# Nanobody swaps against a streptococcal DUF1643 protein

The target is a DUF1643 domain-containing protein from Streptococcus.

Target sequence: MLYYLKIENIVTYFLVIGMNPSTADEKEDNPTINKCISYAKSWGYGKVLMANLFTFRSTDPSILNYVSNPIGSDNDFYLQKSASEADLVIACWGNPGRLLNRDKEVISLISDLYCLKQNKNGTPHHPLYLPKETKPSPYIQ

Starting nanobody (VHH), numbered sequentially along the chain: EVQLVESGGGLVQAGGSLRLSCVASGIDISDDYLAWYRQPPGNERDWVATIYDGETEYADSVKGRFTVSRDNAKNTLYLQMNSLEPEDTATYYCWDEDDEIWGQGTLVTVSS

Co-folded model of the target and the binder:
Amino acid sequence: MLYYLKIENIVTYFLVIGMNPSTADEKEDNPTINKCISYAKSWGYGKVLMANLFTFRSTDPSILNYVSNPIGSDNDFYLQKSASEADLVIACWGNPGRLLNRDKEVISLISDLYCLKQNKNGTPHHPLYLPKETKPSPYIQ
Amino acid sequence: EVQLVESGGGLVQAGGSLRLSCVASGIDISDDYLAWYRQPPGNERDWVATIYDGETEYADSVKGRFTVSRDNAKNTLYLQMNSLEPEDTATYYCWDEDDEIWGQGTLVTVSS
Repeated sequence: MLYYLKIENIVTYFLVIGMNPSTADEKEDNPTINKCISYAKSWGYGKVLMANLFTFRSTDPSILNYVSNPIGSDNDFYLQKSASEADLVIACWGNPGRLLNRDKEVISLISDLYCLKQNKNGTPHHPLYLPKETKPSPYIQ
Repeated sequence: EVQLVESGGGLVQAGGSLRLSCVASGIDISDDYLAWYRQPPGNERDWVATIYDGETEYADSVKGRFTVSRDNAKNTLYLQMNSLEPEDTATYYCWDEDDEIWGQGTLVTVSS
């Protein structure tokens, strides 16, 4: 599921790629989405889209180990299309994104990925609890 | 062998102060994303404070009372806790996101 921030007269948009949708993502005060909106405003973006490595909705990512087809059949196409239309693409799926080597699959599909922070193990940090002054940097593989 | 070891916990009266230390061995934590979490008795682990890239963030419940810092020469993360309240009673853990390692925890008990 995608979330939008729409600031009038600002047409630039950034795509955020997380781990998987949670039950809190549908609307309201999701802390992750609110953090991404705050960054978008700070960086001068008028629109925020959310996408995920996996489409299976769960608050607990560990459940994805027990789900049939957690990625979703159309998700690769959706990610590529959304990324091609975005002015900035931020990977932020965290350490859990290594599940089923899914992060590597998505990295191979999308060029010019950025992140908020790249961890020593190579994964891109989740947005929560990062400093508000954080700026995007190239995500290097 | 890689580990994080917290210390400095104990019993303190409300209004008091404690300084927690988290010493890393087997790894260099100098540029890592480091955080403090706490687990109140019978509850889940809650985020307390983060230090990364020279910047800090705090949970609202501790802002203005707690200060996170690091000493890279000693490979150590600190949490200075002032104006302690009984609600701060918890086991405090350090977390290194980059190395994916938790400390063993140190108990802080704040009595009224």

Every structure and every effect on binding here is a computational prediction, not a measurement.

## Round 1: D32Y/Y52I/E97T

The swaps touch the binder's Asp32 in CDR1, Tyr52 in CDR2 and Glu97 in CDR3. The starting design has no reliable docking position, so these residues have no assignable partners. The variant is classified as affinity-reducing in the prediction. It also fails to settle on the target, leaving no contacts to explain the drop, and the start remains the running best.

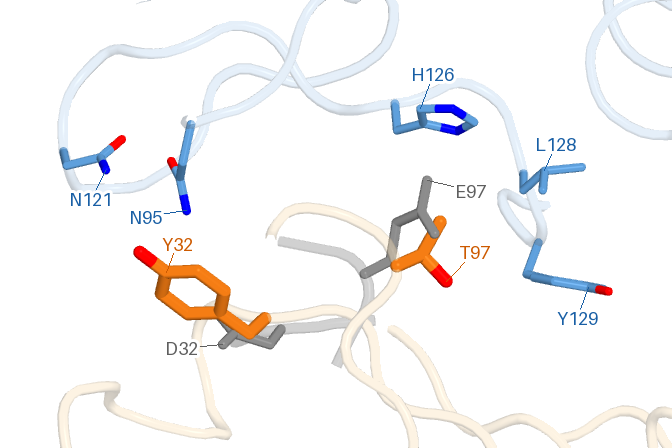
E97T and D32Y near target Asn95, His126 and Tyr129, with the old binder overlaid on the new pose; old side chains are gray, new ones orange and target residues blue. These views use one predicted model apiece and draw its polar contacts as dashes; a bond that most other predictions lack is treated as absent in the text.

## Round 2: Y33W

The binder's Tyr33, in CDR1, has no defined partners yet and becomes tryptophan. As a variant of the running best, Y33W is predicted to be a stronger binder. A credible complex now appears, with Trp33 resting against target Lys117, His125 and Tyr129 and hydrogen bonding to His125. The indole offers a broader surface than tyrosine and a ring NH donor, which may together anchor the loop. Y33W is carried forward.

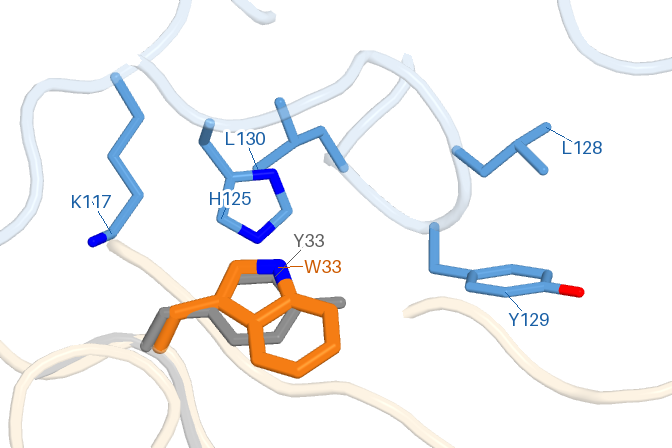
Y33W with target Lys117, His125, Leu128, Tyr129 and Leu130.

## Round 3: W33L/Y52E/E97N

Binder Trp33 sits against target Lys117, His125 and Tyr129, while Tyr52 covers Lys117, Leu130 and Pro131. Binder Glu97 hydrogen bonds to Asn95 and leans on His125. With W33L/Y52E/E97N, the binder likely ranks far below the running best. The docking becomes uncertain. Leucine cannot supply the indole's hydrogen bond, glutamate brings charge to a largely nonpolar patch, and asparagine has less reach than Glu97. Any of these could be responsible.

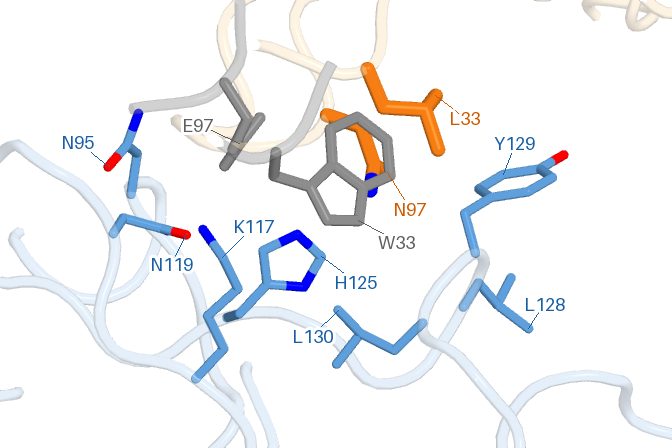
E97N and W33L with target Asn95, Lys117, His125 and Tyr129.

## Round 4: D32S/Y52R/D98S

Binder Asp32 forms a salt bridge with target Lys120, and Tyr52 lies over Lys117, Leu130 and Pro131. In CDR3, Asp98 pairs with Lys117, nestles against Asn119 and Lys120, and hydrogen bonds to the Lys120 backbone. The computed classification is strongly affinity-reducing, and no dependable complex remains. Removing acids and adding an arginine beside these target lysines probably spoils the charge match, though the swaps cannot be judged separately.

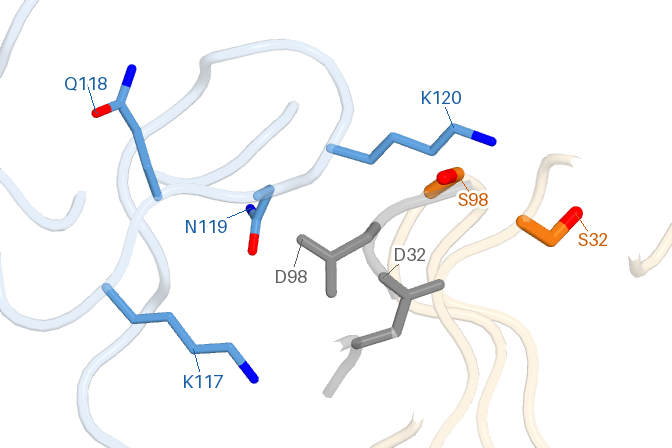
D98S and D32S with target Lys117, Gln118, Asn119 and Lys120.

## Round 5: E55G

Binder Glu55, in CDR2, rests on target Pro131 and sits close to the like charge of Glu133. E55G is expected to bind much more weakly than the running best, and its placement is unresolved. Any relief from repulsion is apparently not enough. Glycine leaves no side chain to cover Pro131 and may also loosen the loop.

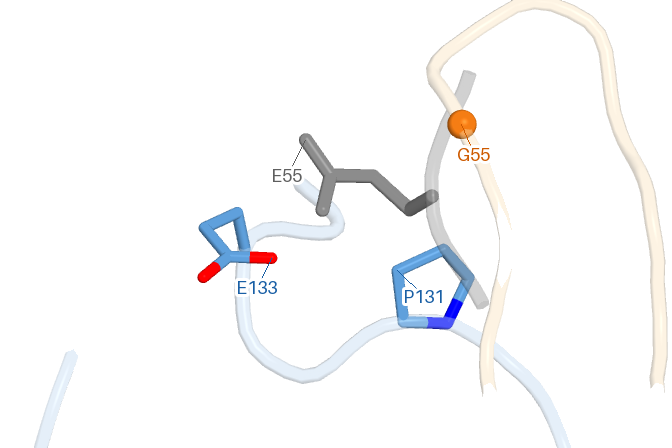
E55G with target Pro131 and Glu133.

## Round 6: Y52D/D98N/E100P

Binder Tyr52 covers target Lys117, Leu130 and Pro131, and Asp98 bridges to Lys117. Binder Glu100, in CDR3, touches Asn95, forms a salt bridge with Arg98 and hydrogen bonds to Asn121. With these swaps, the binder likely falls far behind the running best. The model cannot place it with confidence. Asparagine keeps the shape of Asp98 without its charge, proline removes another acid and restricts the backbone, and aspartate replaces an aromatic surface. The loss may reflect any or all of them.

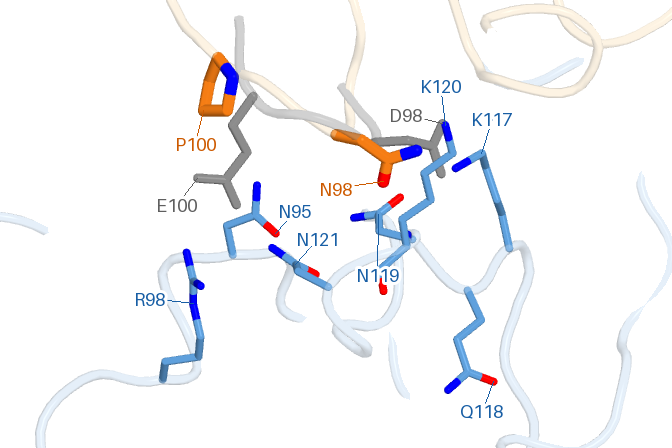
D98N and E100P overlaid on the earlier design's pose, with target Asn95, Arg98, Lys117, Lys120 and Asn121.

## Round 7: Y52L/D98R/D99E

Alongside Tyr52 on the target's Leu130 and Pro131 patch, this round changes neighboring binder acids: Asp98, paired with target Lys117, and Asp99, paired with Lys120. The prediction classes the variant as sharply affinity-reducing, with no trustworthy pose. Arginine at 98 would put positive charge beside both lysines, making it a plausible cause. The milder leucine and glutamate swaps are not tested apart from it.

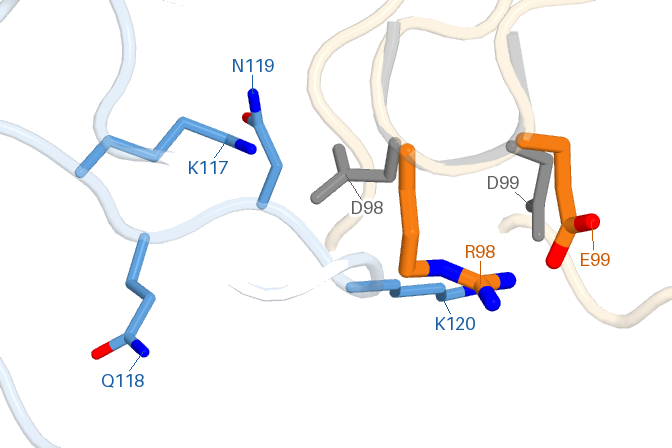
D98R and D99E overlaid on the earlier design's pose, with target Lys117, Gln118, Asn119 and Lys120.

## Round 8: D98Q

Only binder Asp98 changes, the residue that links target Lys117 with the backbone of Lys120. D98Q is predicted to be a far weaker binder than the running best, and the defined interface disappears. Glutamine can still hydrogen bond, but it is neutral and longer. This isolated swap suggests that the site depends on aspartate's charge, its short reach, or both.

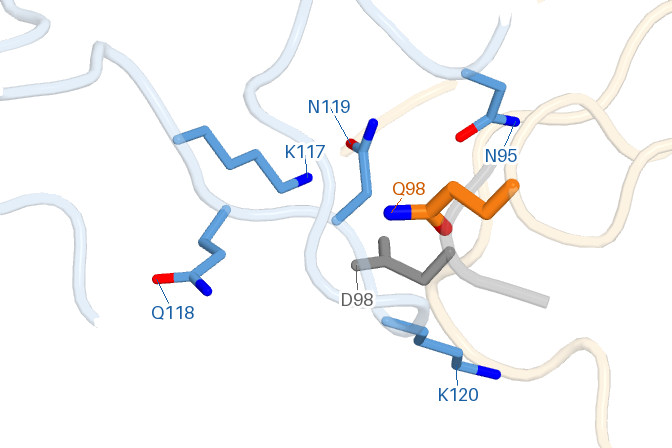
D98Q with target Asn95, Lys117, Asn119 and Lys120.

## Round 9: T50M/Y52S/E55V

All the swaps fall in CDR2, where binder Thr50 touches target Tyr129, Tyr52 covers Lys117, Leu130 and Pro131, and Glu55 meets Pro131. With T50M/Y52S/E55V, the binder likely ranks a long way below the running best. No convincing arrangement emerges. Serine gives up the ring at 52, methionine may crowd Tyr129, and short, branched valine may fit poorly at 55, but their contributions remain entangled.

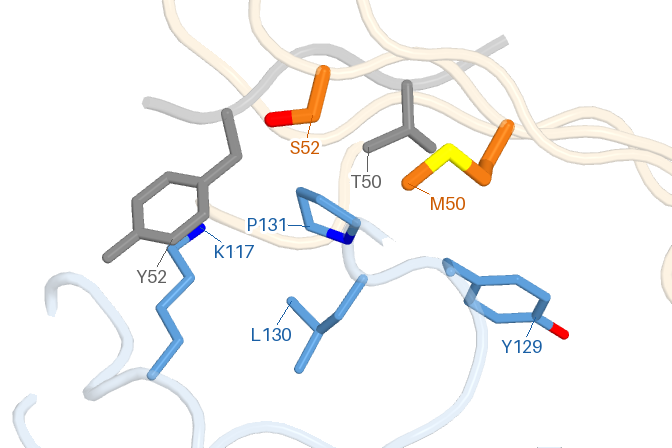
Y52S and T50M with target Lys117, Tyr129, Leu130 and Pro131.

## Round 10: E57L/D98E/D99T

Binder Glu57, in CDR2, lies against target Tyr129, while Asp98 and Asp99 form salt bridges with Lys117 and Lys120, respectively. The modelled effect is strongly affinity-reducing, and the binder has no settled position. Keeping a negative charge at 98 does not preserve the complex in this combination. Glutamate's extra length may misplace the carboxylate, although the swaps at 57 and 99 could also account for the result.

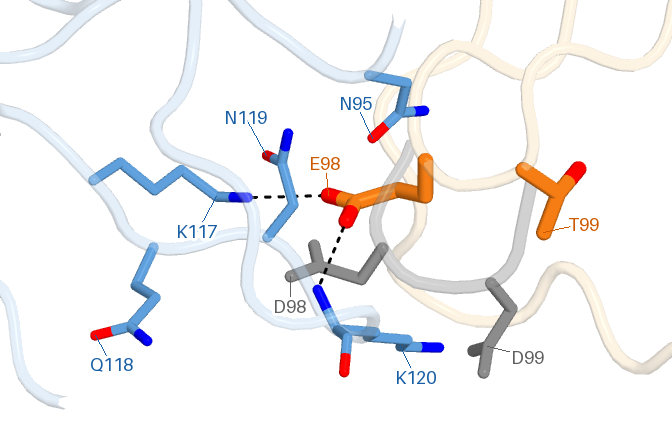
D98E and D99T with target Asn95, Lys117, Asn119 and Lys120.

## Round 11: E55M/D99W/E100D

Binder Glu55 touches target Pro131 near Glu133, Asp99 pairs with Lys120, and Glu100 contacts Asn95, Arg98 and Asn121. Compared with the running best, E55M/D99W/E100D is predicted to be a much stronger binder.

Met55 spreads across target Tyr129, Leu130 and Pro131, replacing a charge near Glu133 with a flexible nonpolar chain. Trp99 gives up the salt bridge and lies against Lys120 and Asn121. Asp100 retains the Asn95 contact and the Arg98 salt bridge but no longer hydrogen bonds to Asn121.

Nearby, binder Glu97 gains contact with Asn119 and a hydrogen bond to His125, and Asp98 adds a backbone-to-backbone hydrogen bond with Lys120. Hydrogen bonds from the binder's Asp28 backbone to Lys120 and from Glu97 to Asn95 are lost. Broader packing and a better-seated CDR3 plausibly explain the gain, though no single swap can take the credit. All three are carried forward.

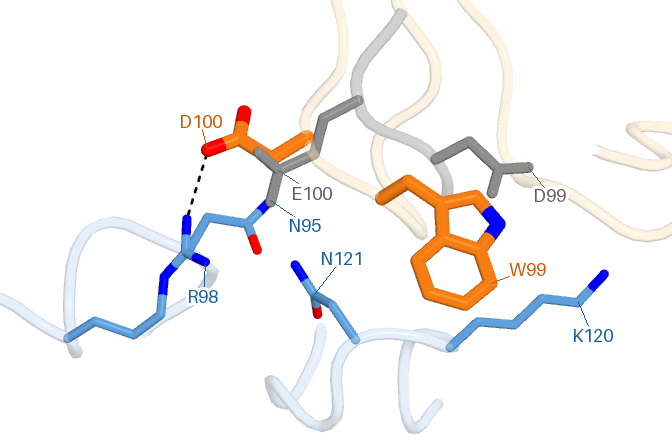
E100D and D99W with target Asn95, Arg98, Lys120 and Asn121.

## Round 12: D31R

Binder Asp31, in CDR1, only grazes target Lys120. With D31R, the binder likely ranks far below the running best. Arg31 makes similarly little contact, but Trp33 loses its hydrogen bond to the Tyr129 backbone, and Tyr52 comes away from Leu130 and Pro131. The local contacts do not explain this. Reversing the charge near Lys120 may shift the whole binder.

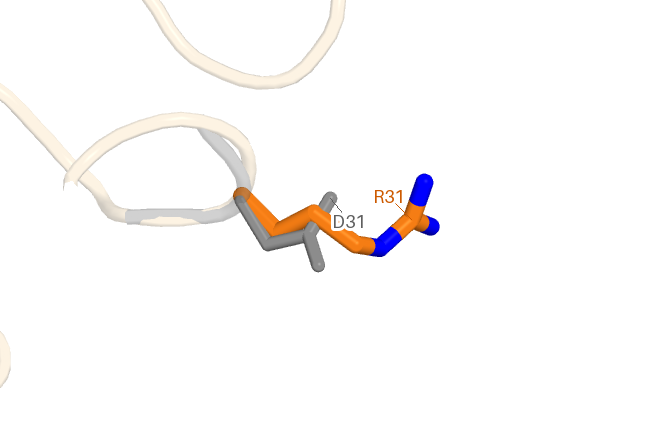
D31R with the old binder overlaid on the new pose and no target residue near enough to be drawn.

## Round 13: T50I/E97N/D98Y

Binder Thr50 now just brushes target Tyr129. Glu97 hydrogen bonds to Asn119 and His125, and through its backbone to Asn95. Asp98 holds Lys117 and the backbone of Lys120 and Asn121. The computed call is strongly affinity-reducing, with the docking again uncertain. A bulky, neutral tyrosine at 98 and a shorter asparagine at 97 probably disrupt this polar network, while the effect of isoleucine is unknown.

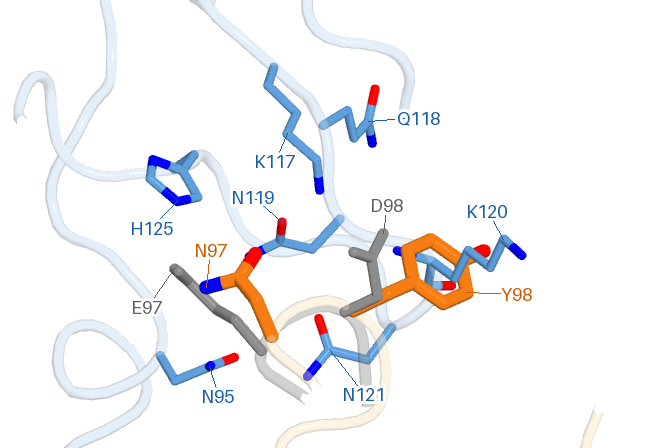
D98Y and E97N overlaid on the earlier design's pose, with target Lys117, Asn119, Lys120, Asn121 and His125.

## Round 14: D31Q/E97H/D100E

Binder Asp31 lies at the edge of target Lys120, Glu97 engages Asn95, Asn119 and His125, and Asp100 pairs with Arg98. This variant is expected to bind far more weakly than the running best, and it yields no reliable complex. Glutamate at 100 was compatible with docking earlier, so suspicion falls more on histidine disturbing the hydrogen bonds at 97 or on the lost charge at 31. Neither is isolated here.

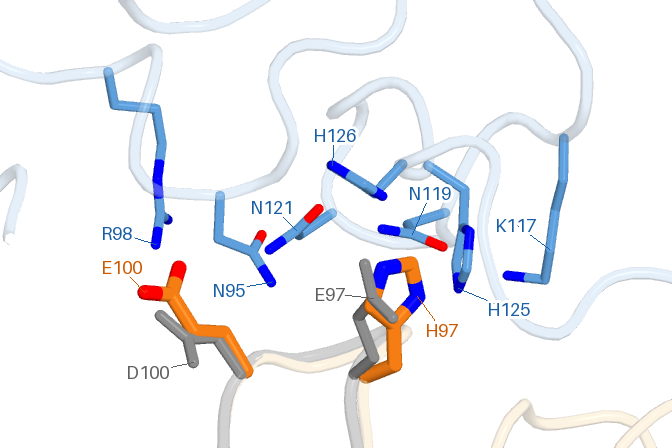
E97H and D100E overlaid on the earlier design's pose, with target Asn95, Arg98, Asn119 and His125.

## Round 15: D32Y

Binder Asp32 sits against target Lys120 and forms a salt bridge with it. With D32Y alone, the binder likely drops far below the running best. Its position on the target is no longer well defined. Tyrosine removes the charge and adds bulk, and either change could unsettle CDR1.

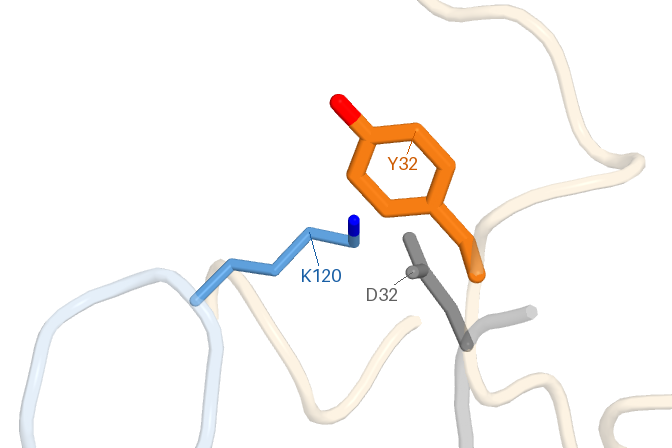
D32Y with target Lys120.

## Round 16: D32E

The same binder Asp32, paired with target Lys120, becomes glutamate. The predicted classification is strongly affinity-reducing. Glu32 keeps the contact and salt bridge, and binder Asp31 now pairs with Lys120 too. However, Trp33 shifts onto Lys117 and Leu130, losing its packing on Tyr129 and its hydrogen bonds to His125 and the Tyr129 backbone. The longer acid seems to preserve its own pairing at its neighbor's expense. Together with D32Y, this suggests that size matters at 32.

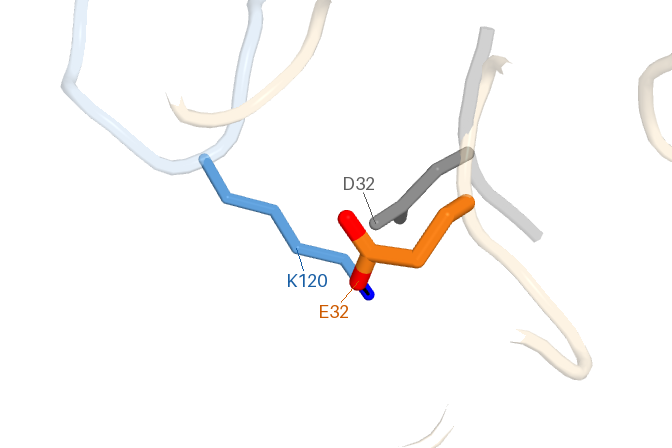
D32E with target Lys120.

## The final design

The best design overall comes from round 11 and carries Y33W/E55M/D99W/E100D. It has a confidently modelled interface and is predicted to bind far better than the start.

Final sequence: EVQLVESGGGLVQAGGSLRLSCVASGIDISDDWLAWYRQPPGNERDWVATIYDGMTEYADSVKGRFTVSRDNAKNTLYLQMNSLEPEDTATYYCWDEDWDIWGQGTLVTVSS

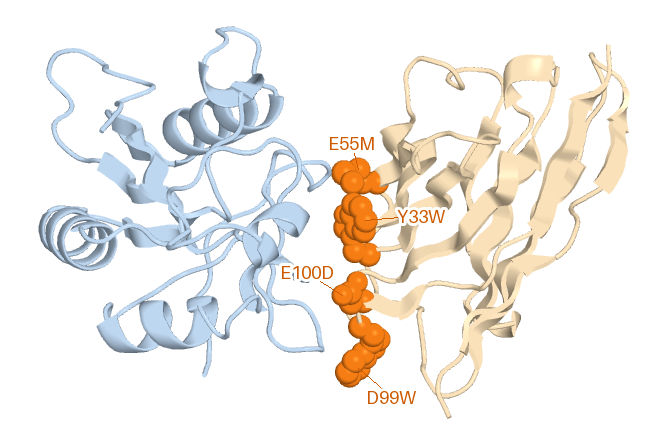
The whole final complex, with the target pale blue, the binder pale orange and side chains that differ from the start as orange spheres.

## What this target wants from a binder

The predictions favor short acids facing the target's basic residues: binder Asp32 for Lys120, Asp98 for Lys117 and Asp100 for Arg98. Single swaps support the aspartates at 32 and 98, whereas Asp100 is favored only as part of a combination. Binder Glu97 supplies hydrogen bonds to target Asn119 and His125.

They also favor large aromatic or nonpolar side chains around target Tyr129, Leu130 and Pro131. Binder Trp33 has the clearest support, combining packing with hydrogen bonds to His125 and the Tyr129 backbone. Tyr52 and Met55 cover Leu130 and Pro131, while framework Trp47 and CDR2 Glu57 flank Tyr129. Trp99 adds packing on target Lys120 and Asn121, though its benefit, like that of Met55, is never isolated.

The predictions disfavor arginine at binder position 31, larger side chains at 32, glycine at 55 and glutamine at 98. Every variant that replaces Tyr52, Glu97 or Asp98 ranks lower, although mostly with other swaps alongside. Even a swap that keeps the charge is best avoided if it moves Trp33 away from its modelled contacts with His125 and Tyr129.